A binder at this site on the Obg domain of GTP-binding protein 10 homolog, from Drosophila pseudoobscura pseudoobscura, faced a mixed chemical problem. Glycine-rich loops offered mostly backbone to grip, while the strands presented both hydrophobic and charged side chains. All structures and binding changes described here came from computational modelling of the interface rather than from measurement.

Target sequence: PSFLDTLRLAVRGGHGGNGLPKYGGVGGQGGCVYFVAKEGLTLRKMAQGLKDRRVAASSGEDSSKVSIFGKRGVDTRIEVPVGVQVYDEQQKLLADLNENDAKCIVAGGGTGGCTGNNFLGRPGENRIVNLDLKLI

Starting minibinder, 92 residues: SNLSPEEEREAKRIRAQELARNLAEVLTAGDYEVKKEIEGDRIILRIRPSPKTTPVSNVLKDRVEAYSFAIRSLDFRVTYDEKEGILRAQLQ

The binder met the target through two helices and loop residues lying between them in sequence. Each trial was compared with the baseline, the best design up to that point.

In trial 1, N22V was predicted to leave binding essentially unchanged and was not kept. Valine in helix 1 rested against target Phe69 as asparagine had, suggesting that this contact did not need an amide. A new backbone hydrogen bond between binder Ala29 and target Tyr34 brought no evident advantage.

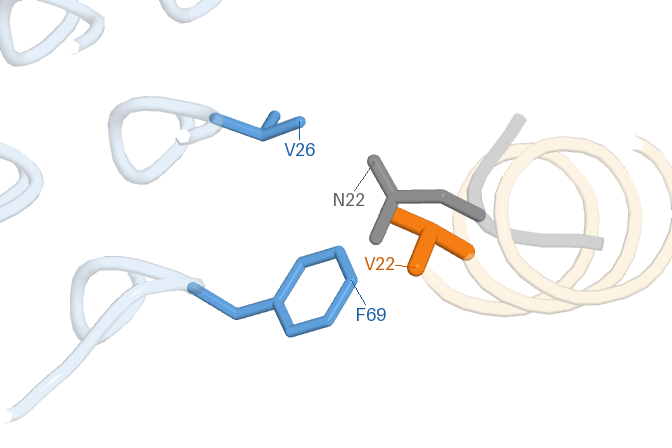
N22V beside target Val26 and Phe69, with the old side chain in gray, the new one in orange and target residues in blue. The close-ups each come from a single predicted structure, whose polar contacts are dashed; the discussion ignores those that don't recur across predictions.

K52N/R63L, in trial 2, was predicted to diminish binding greatly. Binder loop residue Lys52 had lain against target Glu99 and Asp101 and hydrogen-bonded to the backbones of Asn100 and Lys103. In helix 2, Arg63 had contacted target Thr111 and hydrogen-bonded to Gln29 and the Gly109 backbone. The variant could not be placed reliably, and the loss could not be assigned to either substitution.

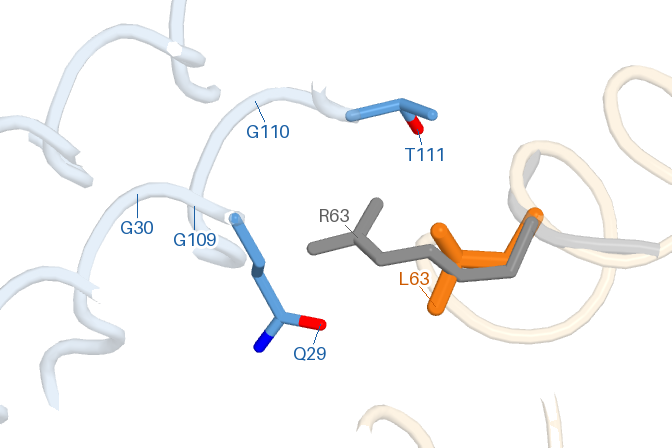
R63L overlaid on the baseline pose near target Gln29, Gly109 and Thr111.

Predicted binding also fell sharply with A70L in trial 3. The helix 2 alanine had only grazed target Thr115 and Gly116. Leucine may have been too bulky so close to the target's backbone, although no dependable pose was available to show a clash.

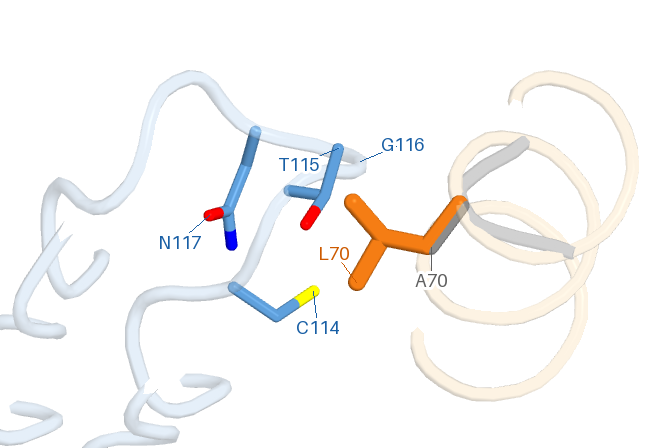
A70L overlaid on the baseline pose beside target Cys114 through Asn117.

Trial 4 introduced E25W, which was predicted to diminish binding severely. Glu25 in helix 1 had formed a salt bridge with target Arg72, whereas the variant had no well-defined placement. The lost charge, the bulky indole or both could have been responsible.

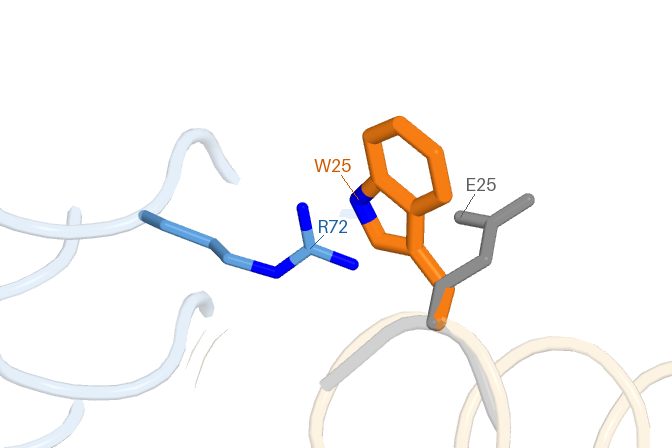
E25W overlaid on the baseline pose next to target Arg72.

In trial 5, K52H greatly diminished predicted binding and left the pose uncertain. A shorter, mostly neutral histidine was plausibly a poor replacement for a flexible, positive lysine beside the target's acidic Glu99 and Asp101.

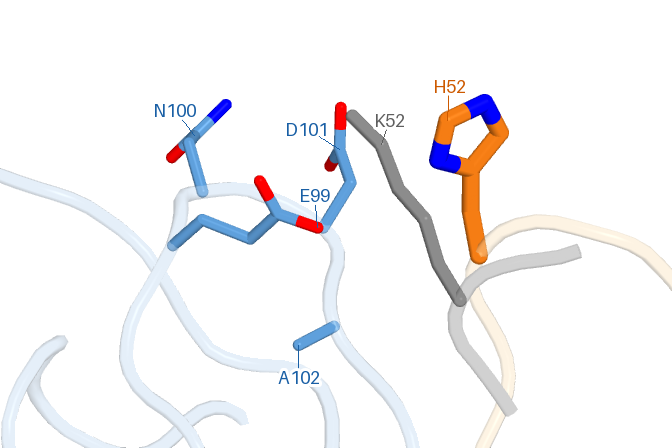
K52H overlaid on the baseline pose alongside target Glu99 through Ala102.

T53D was predicted to diminish binding in trial 6. This loop threonine had made only glancing contact with target Lys103. Aspartate might have paired with that lysine, but no reliable complex emerged, perhaps because nearby target Asp101 disfavored another negative charge.

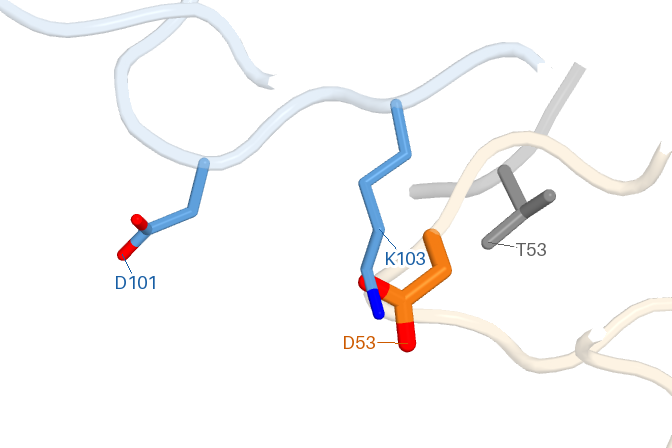
T53D overlaid on the baseline pose near target Asp101 and Lys103.

In trial 7, F69D was predicted to boost binding, and the variant became the baseline. Aspartate in helix 2 lay against target Gly116, as phenylalanine had. The gains appeared elsewhere, with binder Asp31, Thr53 and Thr54 settling against target Tyr34, Lys103 and Cys104, respectively. A smaller, polar residue may have let the binder seat more closely.

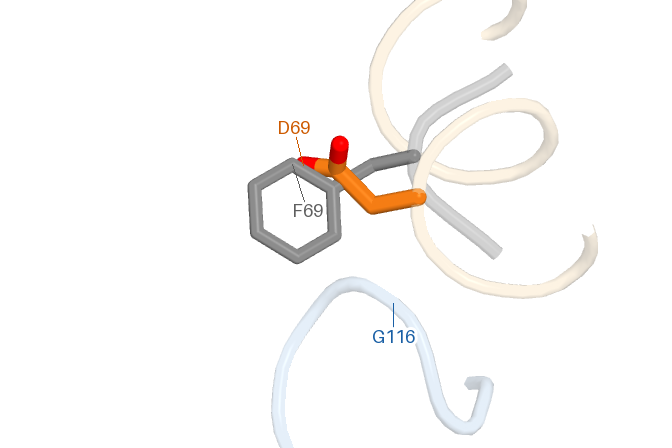
F69D next to target Gly116.

Trial 8 combined V56I/R63L and greatly diminished computed binding. Binder loop residue Val56 had nestled against target Leu94 and Cys104, while binder Arg63 had supplied hydrogen bonds that leucine's side chain could not make. With both sites altered and no trustworthy pose, their effects could not be separated.

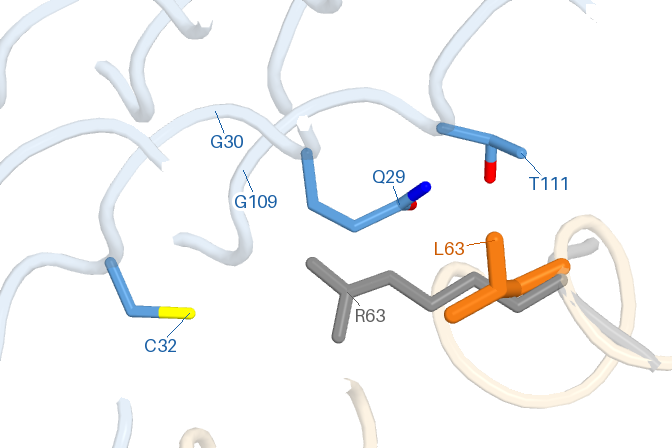
R63L from the double variant, overlaid on the baseline pose near target Gln29, Cys32, Gly109 and Thr111.

R63L alone, in trial 9, was likewise predicted to diminish binding greatly. The binder no longer had a convincing placement, which suggested that this baseline depended on the arginine's hydrogen bonds to target Gln29 and the Gly109 backbone.

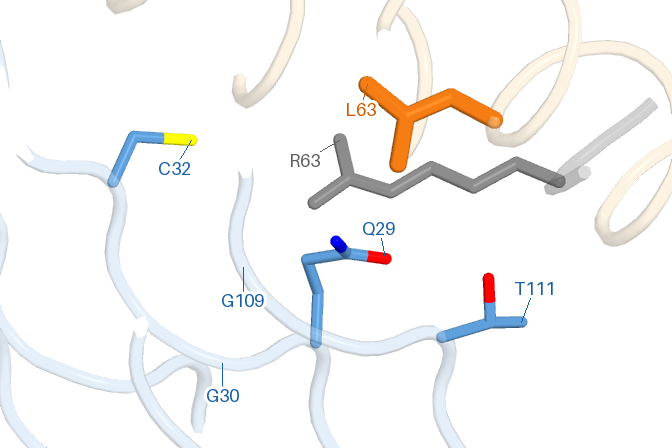
R63L with target Gln29, Cys32, Gly109 and Thr111.

Trial 10 isolated K52N, and predicted binding dropped steeply. In this baseline, the only steady contact of binder Lys52 was a backbone-to-backbone hydrogen bond with target Lys103. Asparagine could in principle make that bond too, so the contacts did not explain why the pose became uncertain. Longer-range attraction to the target's acidic residues may have mattered.

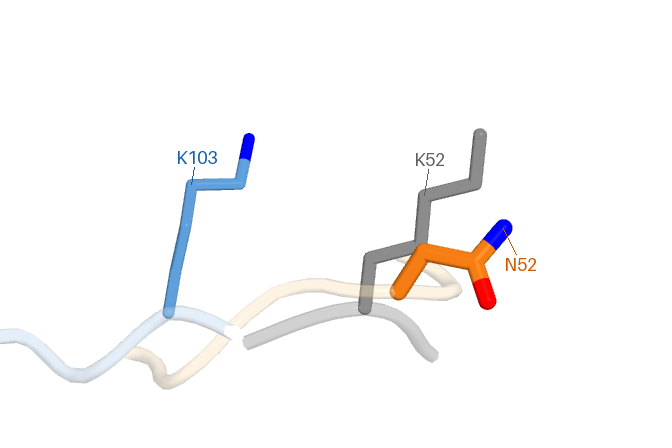
K52N overlaid on the baseline pose beside target Lys103.

R15P/K52R was predicted to diminish binding in trial 11. Arginine at binder position 52 preserved both the charge and the backbone bond to target Lys103. Proline in helix 1, however, gave up the hydrogen bond from Arg15 to the backbone of target Gly24, and binder Ala66 lost contact with target Asn117. Proline's tendency to disrupt helices made it a plausible cause, but neither substitution was tested alone.

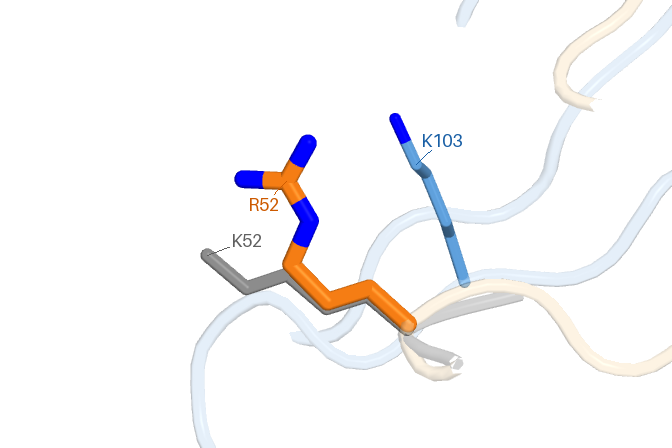
K52R next to target Lys103.

In trial 12, D62L/Y67L greatly diminished expected binding. In helix 2, Asp62 had only brushed target Thr111, and Tyr67 had scarcely reached target Val26. Such light contacts did not account for the absence of a reliable pose or show which substitution mattered.

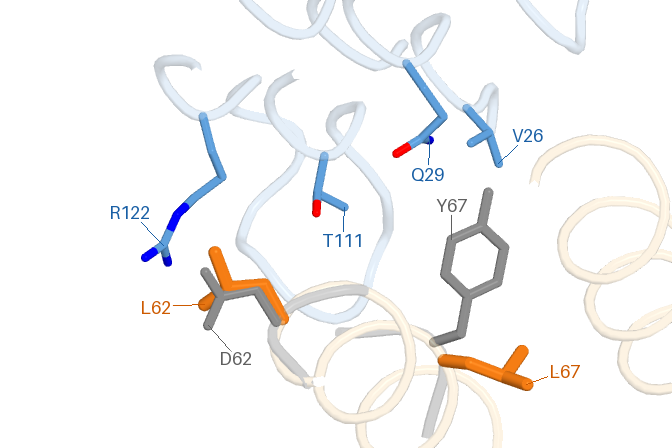
D62L/Y67L overlaid on the baseline pose among target Val26, Gln29, Thr111 and Arg122.

V56I on its own, in trial 13, was predicted to diminish binding sharply. The binder adopted a different pose, in which isoleucine touched target Phe69 instead of valine's partners, Leu94 and Cys104. The original hydrophobic site apparently had little room for even one more carbon.

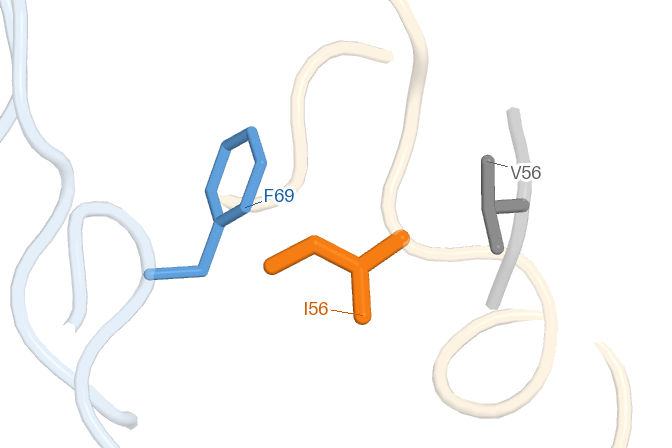
V56I near target Phe69, with the baseline binder overlaid on the variant's pose.

Trial 14 combined T53F/R63L, which was predicted to boost binding greatly, and both substitutions were carried forward. Binder Phe53 kept threonine's contacts with target Lys103 and Ile105 and added Cys104, while binder Leu63 retained only the contact with target Thr111. Binder Asp31 gained a hydrogen bond to target Tyr34 and closer contact with Lys103, and binder Lys52 again met target Glu99. Binder Thr54 and Ala66 drew away from target Cys104 and Asn117, respectively.

Because R63L alone had been strongly unfavorable on the same baseline, the reversal pointed to T53F. Its aromatic ring probably covered enough nonpolar surface on the target strand to make the arginine's hydrogen bonds dispensable. Whether leucine helped or was merely tolerated remained unknown, since T53F was not tested alone.

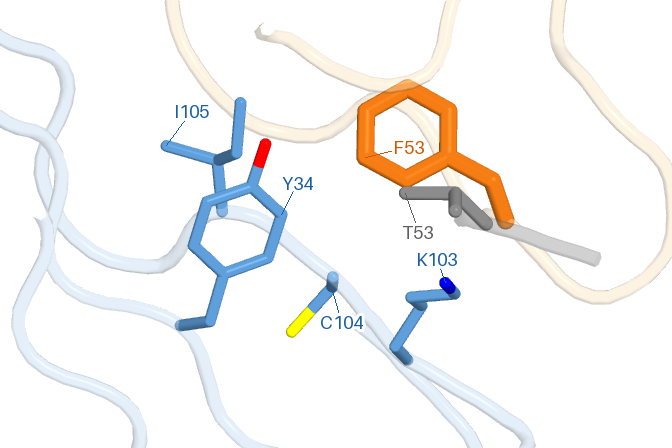
T53F among target Tyr34, Lys103, Cys104 and Ile105.

G30S boosted predicted binding in trial 15 and joined the baseline. Glycine at the end of helix 1 had made marginal contact with target Tyr34 and Ile105, whereas serine hydrogen-bonded to target Gln29 and Arg72. Binder Ala70 also came to rest against target Thr115. The small hydroxyl group may have been useful partly because Gln29 had lost its bond to binder Arg63.

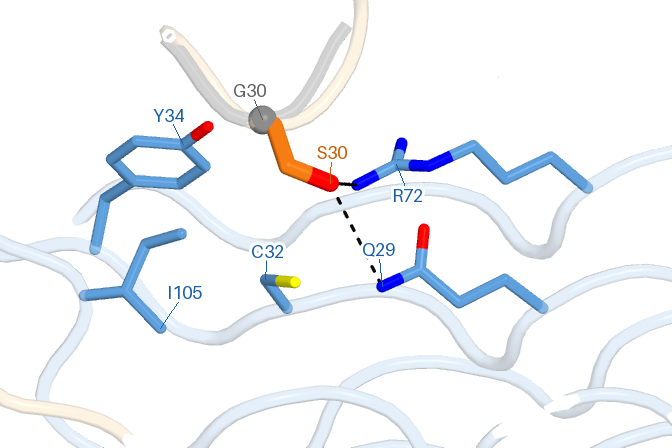
G30S with target Gln29, Cys32, Tyr34, Arg72 and Ile105.

In trial 16, V26L made no appreciable difference to predicted binding and was not retained. Leucine in helix 1 kept valine's contact with target Gln29 and also reached Arg72, but binder Ala70 lost its contact with target Thr115. The gain and loss may have offset each other.

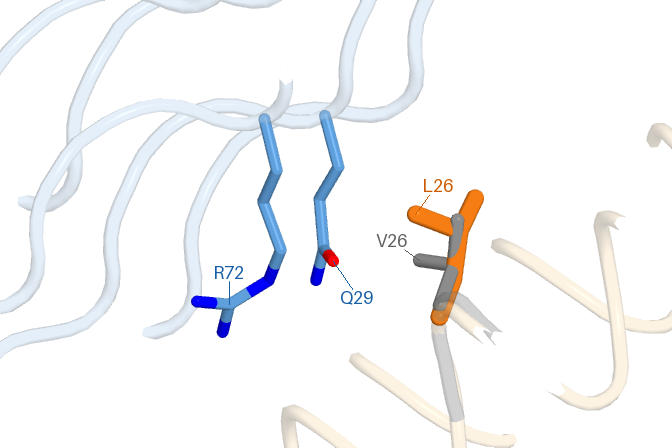
V26L beside target Gln29 and Arg72.

The best design overall was that of trial 15, carrying G30S/T53F/R63L/F69D. Its interface was modelled with confidence, and together its substitutions were predicted to boost binding greatly over the start.

Final sequence: SNLSPEEEREAKRIRAQELARNLAEVLTASDYEVKKEIEGDRIILRIRPSPKFTPVSNVLKDLVEAYSDAIRSLDFRVTYDEKEGILRAQLQ

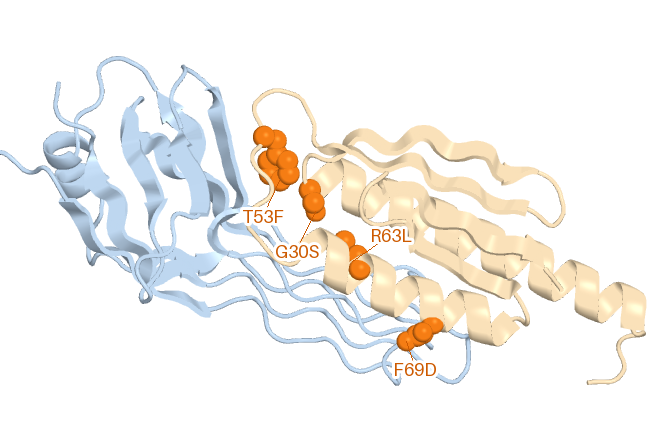
The final complex, with the target in pale blue, the binder in pale orange and the side chains of G30S/T53F/R63L/F69D as orange spheres.

Taken together, the predictions favored a binder loop fitted closely to the target strand from Lys103 to Ile105. In that loop they preferred an aromatic ring at position 53, a compact valine at 56 and lysine at 52, with backbone hydrogen bonds from positions 52 and 54. They also favored a small hydrogen-bonding residue at binder position 30 for target Gln29 and Arg72, while binder Asp31 paired with target Lys103. Against target Thr115 and Gly116, helix 2 fared best with aspartate at 69 and alanine at 70.

The predictions disfavored aspartate at binder position 53, histidine or asparagine at 52, added bulk at 56 or 70, and tryptophan in place of Glu25, as well as the pairs R15P/K52R and D62L/Y67L. Leucine could replace arginine at 63 only alongside Phe53, and more hydrophobic residues at 22 or 26 offered no computed benefit.